The starting design is an 82-residue minibinder that sits with one strand along the edge of a target sheet and a helix across the neighbouring surface. Its target is a beta/gamma crystallin 'Greek key' domain-containing protein from Lindgomycetaceae, possibly a single domain of it. All structures and binding effects described here are predicted by computer rather than measured in a laboratory.

Target sequence: MKSFIAILPFLGIALAETQAQVHMFACQEKMFTGICTNIAVNSNACYELSKLGTEWIRAISSASPDQGAVCTLYNEEGCTGTKLKIAACGINDLKDLDFDKTAVSFKCK

Starting binder sequence: MNIFFKVKKEGDHFYIEQDDGKYSLKVKIKSDDPDILREINKALLRFLEKADEMSDEEFEKKLEEIKEKLKEYAYIKIKRLQ

Co-folded model of the target and the binder:
Amino acid sequence: MKSFIAILPFLGIALAETQAQVHMFACQEKMFTGICTNIAVNSNACYELSKLGTEWIRAISSASPDQGAVCTLYNEEGCTGTKLKIAACGINDLKDLDFDKTAVSFKCK
Amino acid sequence: MNIFFKVKKEGDHFYIEQDDGKYSLKVKIKSDDPDILREINKALLRFLEKADEMSDEEFEKKLEEIKEKLKEYAYIKIKRLQ
């Protein structure tokens, strides 16, 4: 006969974290050099790179989502236009995928 | 609020620098592997994101833990400037 006690902690956790954040590490030069930052974004929410400053629009050359995450880079605002999916292993040089200094927005899941 | 690092390669080593008036950071990476550089950057950025909420005692304790974990990979200098 199983106890119901294990269910209650799960409900408390779900209420506290209705929307988890994902991070994408991004740099303005290849091989994770140049100016770098770690960007927190809510899962499936579109992030406008202009929130970091205008110098981040079409500026990213290398990027690495959190482990277990997938991020999609977009060449237009609002997560529209041409897109590129990247996984947690990251991309050392976005030029290899014809997306260097192209992203304007992105989202992760 | 985002924290920005300046990362450069000089010779066989990567260097990470940041000085925003609240924290001064200088790091020399022992490896030329960009995967190691990436993971060290992520760890240090996450540490600094939470640093404003730490007491001086907690800050120094967590900093020493990070230095010990990363001693095979990097020389790390971080100061709290206020």

Binder residues I3, F5 and V7 use their backbones to hydrogen-bond with target T37, C36 and G34, while binder F4 rests against target I35, T37 and W56. Along the binder helix, L37, R38, N41, K42 and L45 cover an aromatic patch formed by target F25 and F32, and binder R46 makes a salt bridge with target D66.

Q: The first trial is N2H. In a binder loop, N2 hydrogen-bonds to target T37 and the backbone of target N38, and touches target L52. Can histidine take its place?

A: The change is inferior by the score. Histidine still touches target L52, but the hydrogen bonds disappear, probably because its ring cannot place donors and acceptors where the amide does.

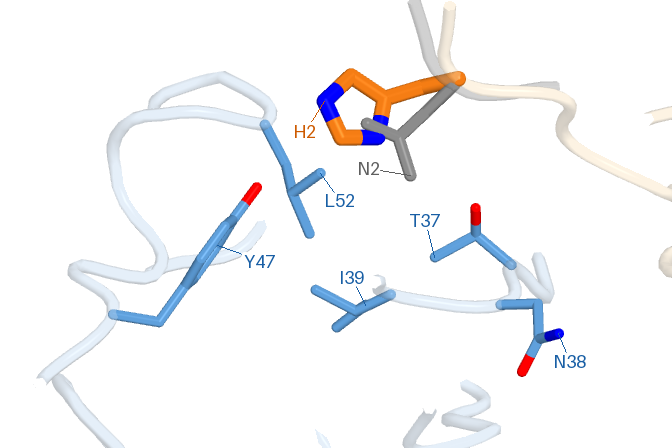
N2H near target T37, N38 and L52, with the old side chain in gray, the new one in orange and target residues in blue. These views use one predicted model apiece and draw its polar contacts as dashes; the text goes by what most predictions agree on, which may be fewer bonds.

Q: On the binder helix, L37 leans against target F32. What does L37M do?

A: It is predicted to destabilize the complex greatly. Methionine contacts target T33 instead of F32, and binder R38 gains a hydrogen bond to target S64. The longer chain seems to give up the fit against F32 without adequate compensation.

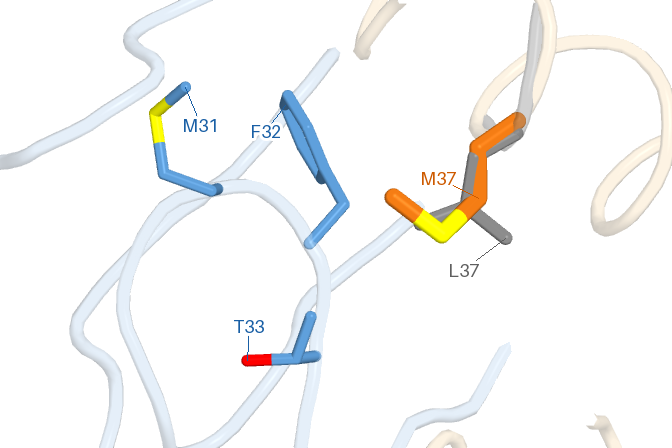
L37M beside target M31, F32 and T33.

Q: Binder F5 lies in the first strand and pairs, backbone to backbone, with target C36. How does F5H fare?

A: By the score it is far inferior. The model finds no reliable placement for this variant, so its contacts cannot be read. Phenylalanine may support the strand's position in a way that the smaller, more polar histidine cannot.

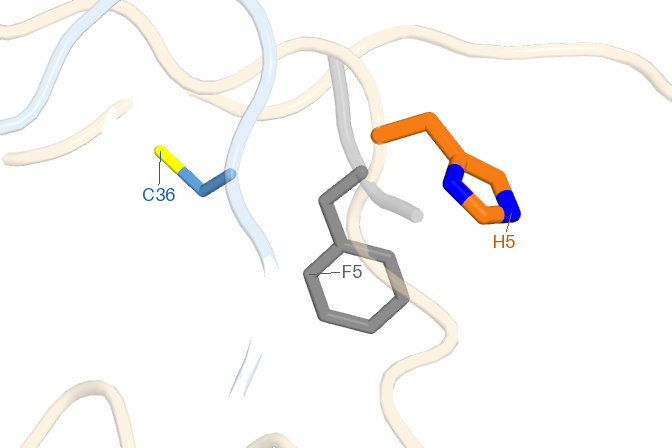
F5H with target C36.

Q: The binder's R38 stretches from the helix across target F25, F32 and S64. What follows from R38H?

A: This change is predicted to destabilize the complex. Histidine keeps the aromatic contacts but misses target S64, and the binder shifts. Binder K42 loses target F25 and S64, while binder P34 moves from target M31 to F32. Arginine's reach probably helps seat the helix.

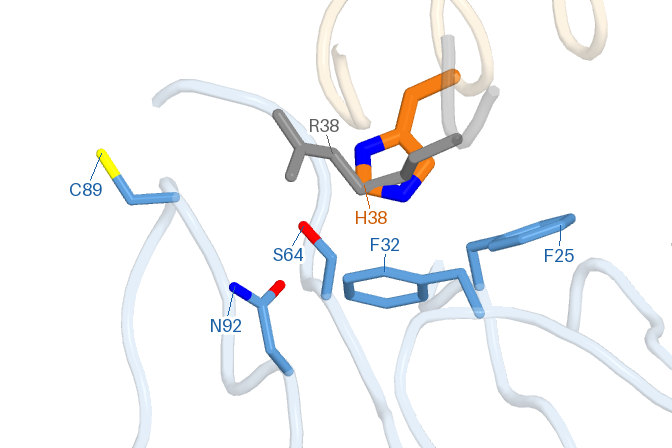
R38H among target F25, F32, S64 and C89.

Q: Binder I3, in a loop, hydrogen-bonds to target T37 through its backbone. Does I3R make a difference?

A: Yes, the variant is inferior by the score. The backbone bond survives, while binder N2 loses its bond to target T37 and binder R38 gains one to target S64. These contacts do not clearly explain the result.

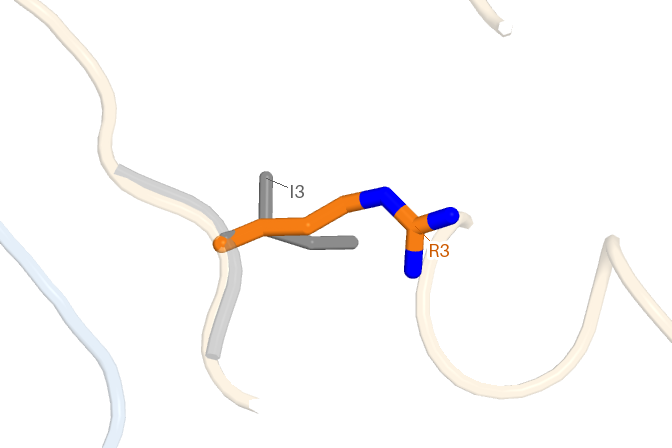
I3R, with no target residue near enough to be drawn.

Q: Binder P34, early in the helix, touches target M31. What happens with P34A?

A: The prediction is a destabilized complex. Alanine makes no consistent target contact, binder K42 comes away from target F25 and S64, and binder N2 loses its bond to target T37. Proline's rigid ring may both supply contact surface and help orient the helix.

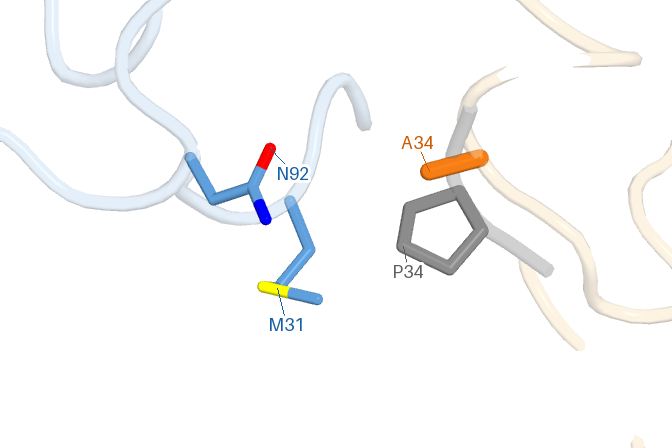
P34A near target M31 and N92.

Q: F4W enlarges the binder loop residue that nestles against target I35, T37 and W56. How is the bigger ring received?

A: It is predicted to destabilize the complex severely. Tryptophan keeps target I35 and W56 but trades T37 for E55, and the binder moves. Binder N2 loses its hydrogen bonds and binder F14 leaves target T33, although the helix gains contacts with target F25, F32 and S64. The indole is probably too large for the original seat.

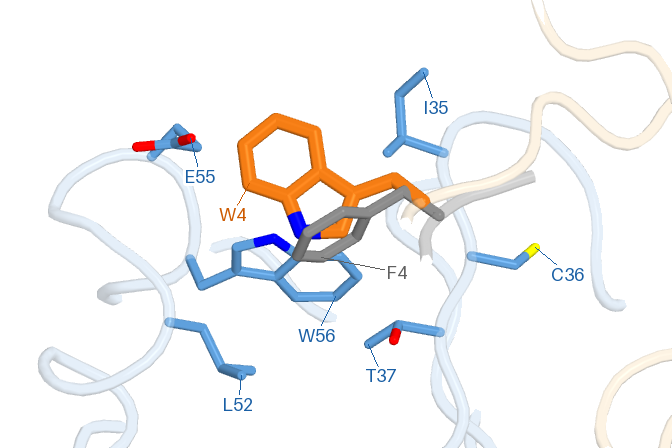
F4W among target I35, T37, E55 and W56.

Q: In the binder's first strand, V7 fits against target T33 and C36 and pairs with the backbone of target G34. What is the effect of V7E?

A: The design is far inferior by the score, and no dependable bound arrangement emerges. Valine is compact and favors strands, whereas glutamate would likely bring a poorly solvated charge into this close fit.

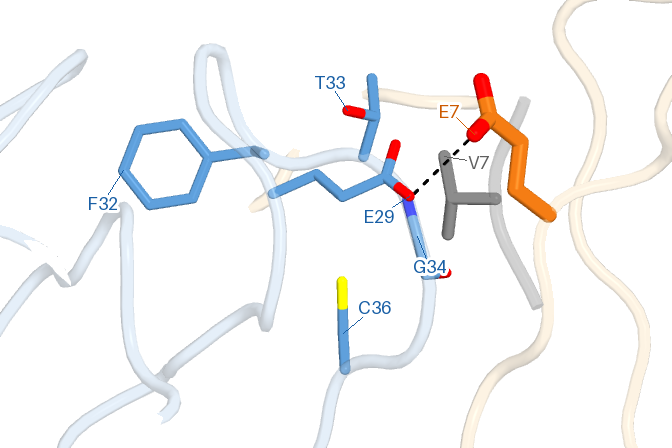
V7E with target E29, T33, G34 and C36.

Q: R38S puts a small polar residue where the binder's arginine spans target F25, F32 and S64. How does it compare?

A: Serine is inferior by the score. It touches target F25, and its backbone hydrogen-bonds to target N38. Elsewhere, binder F14 moves from target T33 to F32, binder P34 and L37 gain aromatic contacts, and binder N2 loses its hydrogen bonds. Together with R38H, this suggests that the position needs a long side chain.

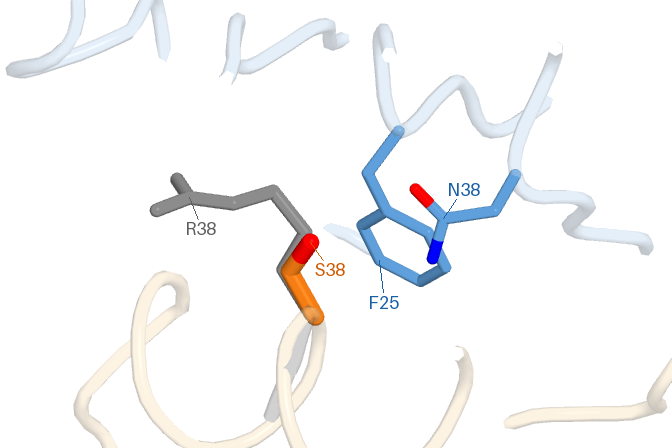
R38S near target F25 and N38, with the old binder superimposed on the new pose.

Q: Further along the binder helix, E49 only grazes target H23 and N38. What comes of E49M?

A: A large destabilization of the complex is predicted. Methionine just brushes target N38, and binder N2 loses its bonds to target T37 and N38. A polar residue may suit this rim, but the contacts do not account for so large an effect.

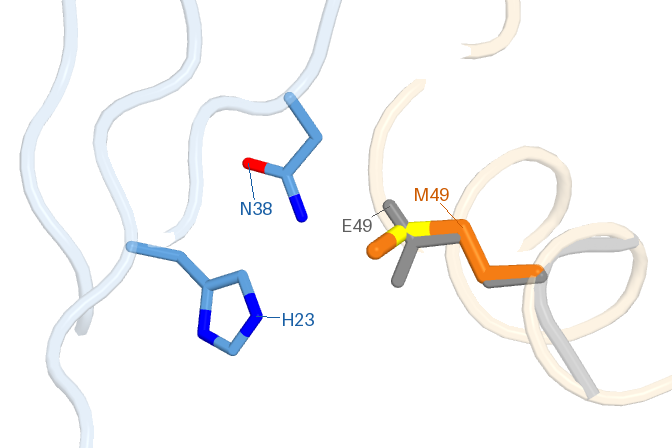
E49M near target H23 and N38, with the old binder superimposed on the new pose.

Q: The binder helix lays K42 against target F25, with a hydrogen bond to target S64. What does K42L bring?

A: It is inferior by the score, so the starting sequence remains the best design so far. Leucine touches target H23 instead. Binder P34 moves from target M31 to F32, binder L37 gains target F25, and binder N2 and F14 lose their links to target T37 and T33. Lysine's combination of a hydrocarbon stem and a polar tip seems to matter.

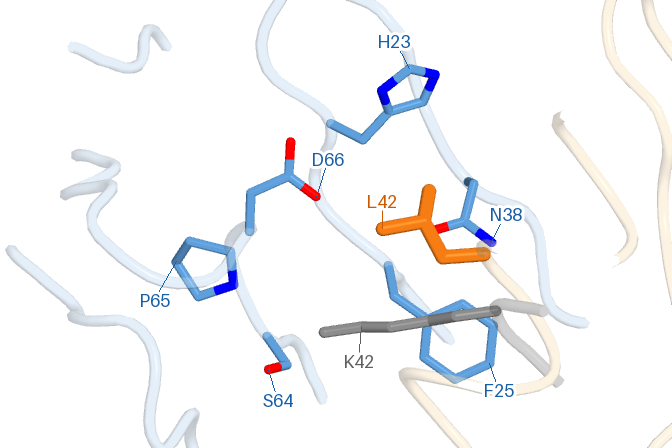
K42L among target H23, F25 and S64.

Q: Binder L45 projects from the helix onto target F25, T37 and N38. How does L45F turn out?

A: It is predicted to stabilize the complex, and it is carried forward as the best design so far. Phenylalanine meets the same target residues, probably covering them more fully with its broad ring. Binder N2 loses its hydrogen bonds here too, so their loss alone need not make a design inferior.

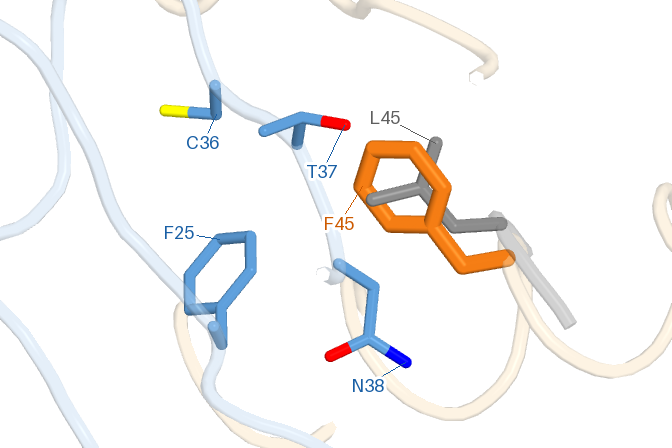
L45F against target F25, T37 and N38.

Q: With L45F in place, binder K42 touches target F25 and hydrogen-bonds to target S64 and the backbone of target P65. What about K42M?

A: Against the best design so far, it is inferior by the score. Methionine preserves the contact with target F25 but makes no hydrogen bonds, which suggests that lysine's amino group contributes beyond its stem.

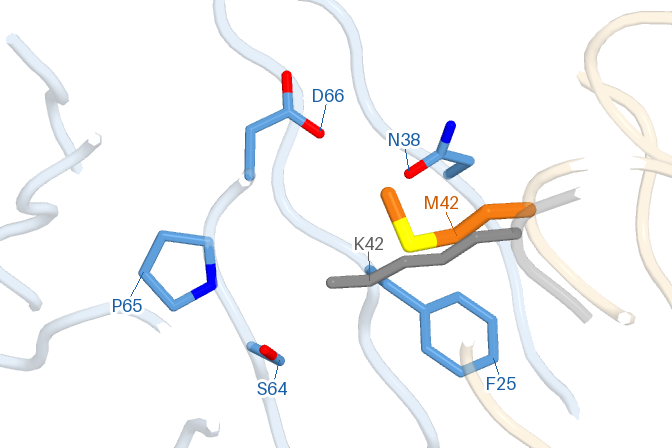
K42M beside target F25, S64 and P65.

Q: L37Q puts an amide where the binder's leucine rests on target F32. Where does that leave the design?

A: It is about level by the score, and the change is not kept. Glutamine hydrogen-bonds to the backbone of target F32, apparently making up for the lost nonpolar contact.

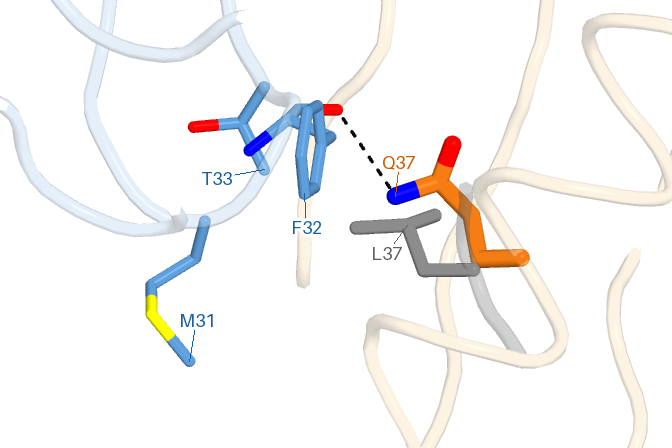
L37Q beside target M31, F32 and T33.

Q: K42R keeps the positive charge of the binder lysine that engages target F25, S64 and P65. How does arginine do?

A: The change is predicted to destabilize the complex. Arginine hydrogen-bonds to target S64 and P65 and adds a salt bridge with target D66, but no longer lies against target F25. Of the residues tried here, only lysine combines that nonpolar contact with hydrogen bonding, which may explain the preference.

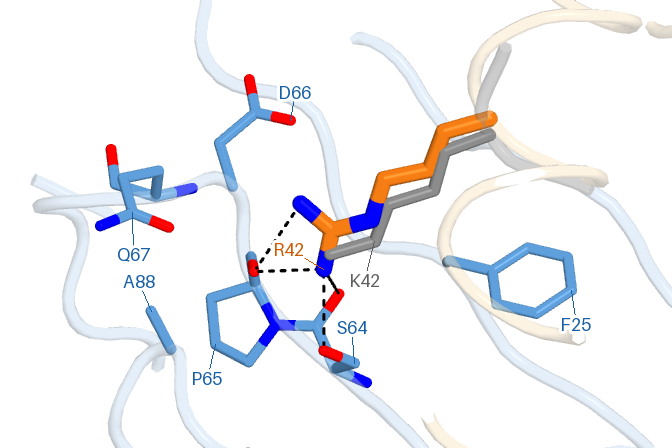
K42R among target F25, S64, P65 and D66.

Q: L37F offers target F32 an aromatic partner in place of the binder leucine that touches it. What is the result?

A: By the score, this is far inferior to the best design so far. The ring does contact target F32, and binder N41 gains a bond to that residue's backbone. However, binder K6, F14 and R38 lose contact with target I35, T33 and F25, respectively. The added bulk may pry neighbouring parts of the interface apart.

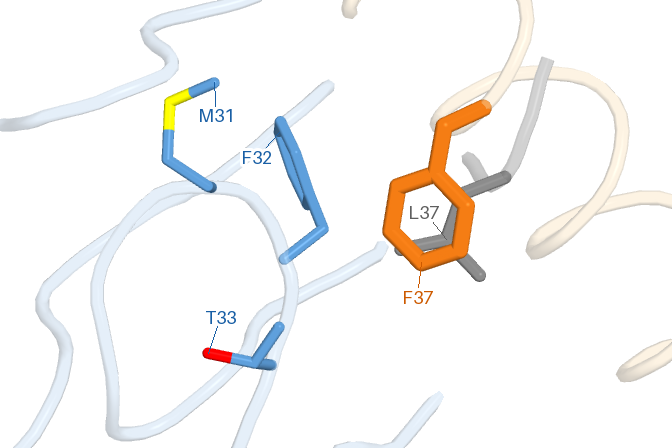
L37F beside target M31, F32 and T33.

Q: L37N replaces the same binder leucine, resting on target F32, with a polar residue of similar size. What does this trial show?

A: The variant is superior by the score, and the change is kept. Asparagine hydrogen-bonds to the backbones of target M31 and F32. Binder P34 gains contact with target N92, while binder R46 loses its salt bridge with target D66. A short amide seems to match this target loop more closely than glutamine does, offering bonds that leucine, methionine and phenylalanine side chains cannot.

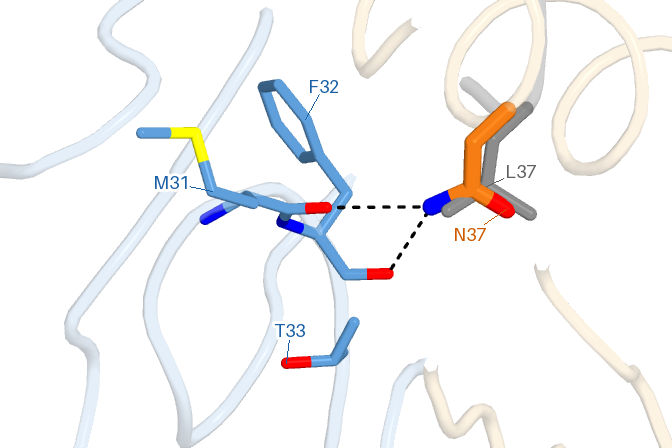
L37N beside target M31, F32 and T33.

The best design overall is L37N/L45F. It is far superior to the starting design by the score, and its interface is modelled with confidence.

Final binder sequence: MNIFFKVKKEGDHFYIEQDDGKYSLKVKIKSDDPDINREINKALFRFLEKADEMSDEEFEKKLEEIKEKLKEYAYIKIKRLQ

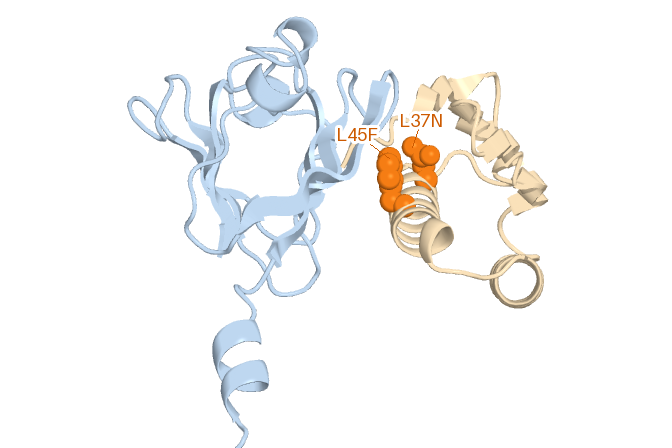
The whole final complex, with the target in pale blue, the binder in pale orange and the L37N/L45F side chains as orange spheres.

For this target, the predictions favor a binder whose backbone at positions 3, 5 and 7 pairs with the target's edge from G34 to T37. Binder N2, I3, F4, F5 and V7 are each preferred to the one alternative tried. The strongest cautions in this region are against a larger ring at position 4, histidine at 5 and a negative charge at 7.

On the binder helix, the predictions favor proline at 34 against target M31, a short amide at 37 for the backbone of target M31 and F32, and a long arginine at 38 across the aromatic patch. They also favor lysine at 42 to join target F25 with S64 and P65, and phenylalanine at 45 over target F25, T37 and N38. Glutamate at 49, which hydrogen-bonds to target N38 in the final model, is strongly preferred to methionine. They disfavor long or bulky nonpolar residues at 37, shorter residues at 38, and replacements at 42 that give up either the nonpolar contact or the hydrogen bonds.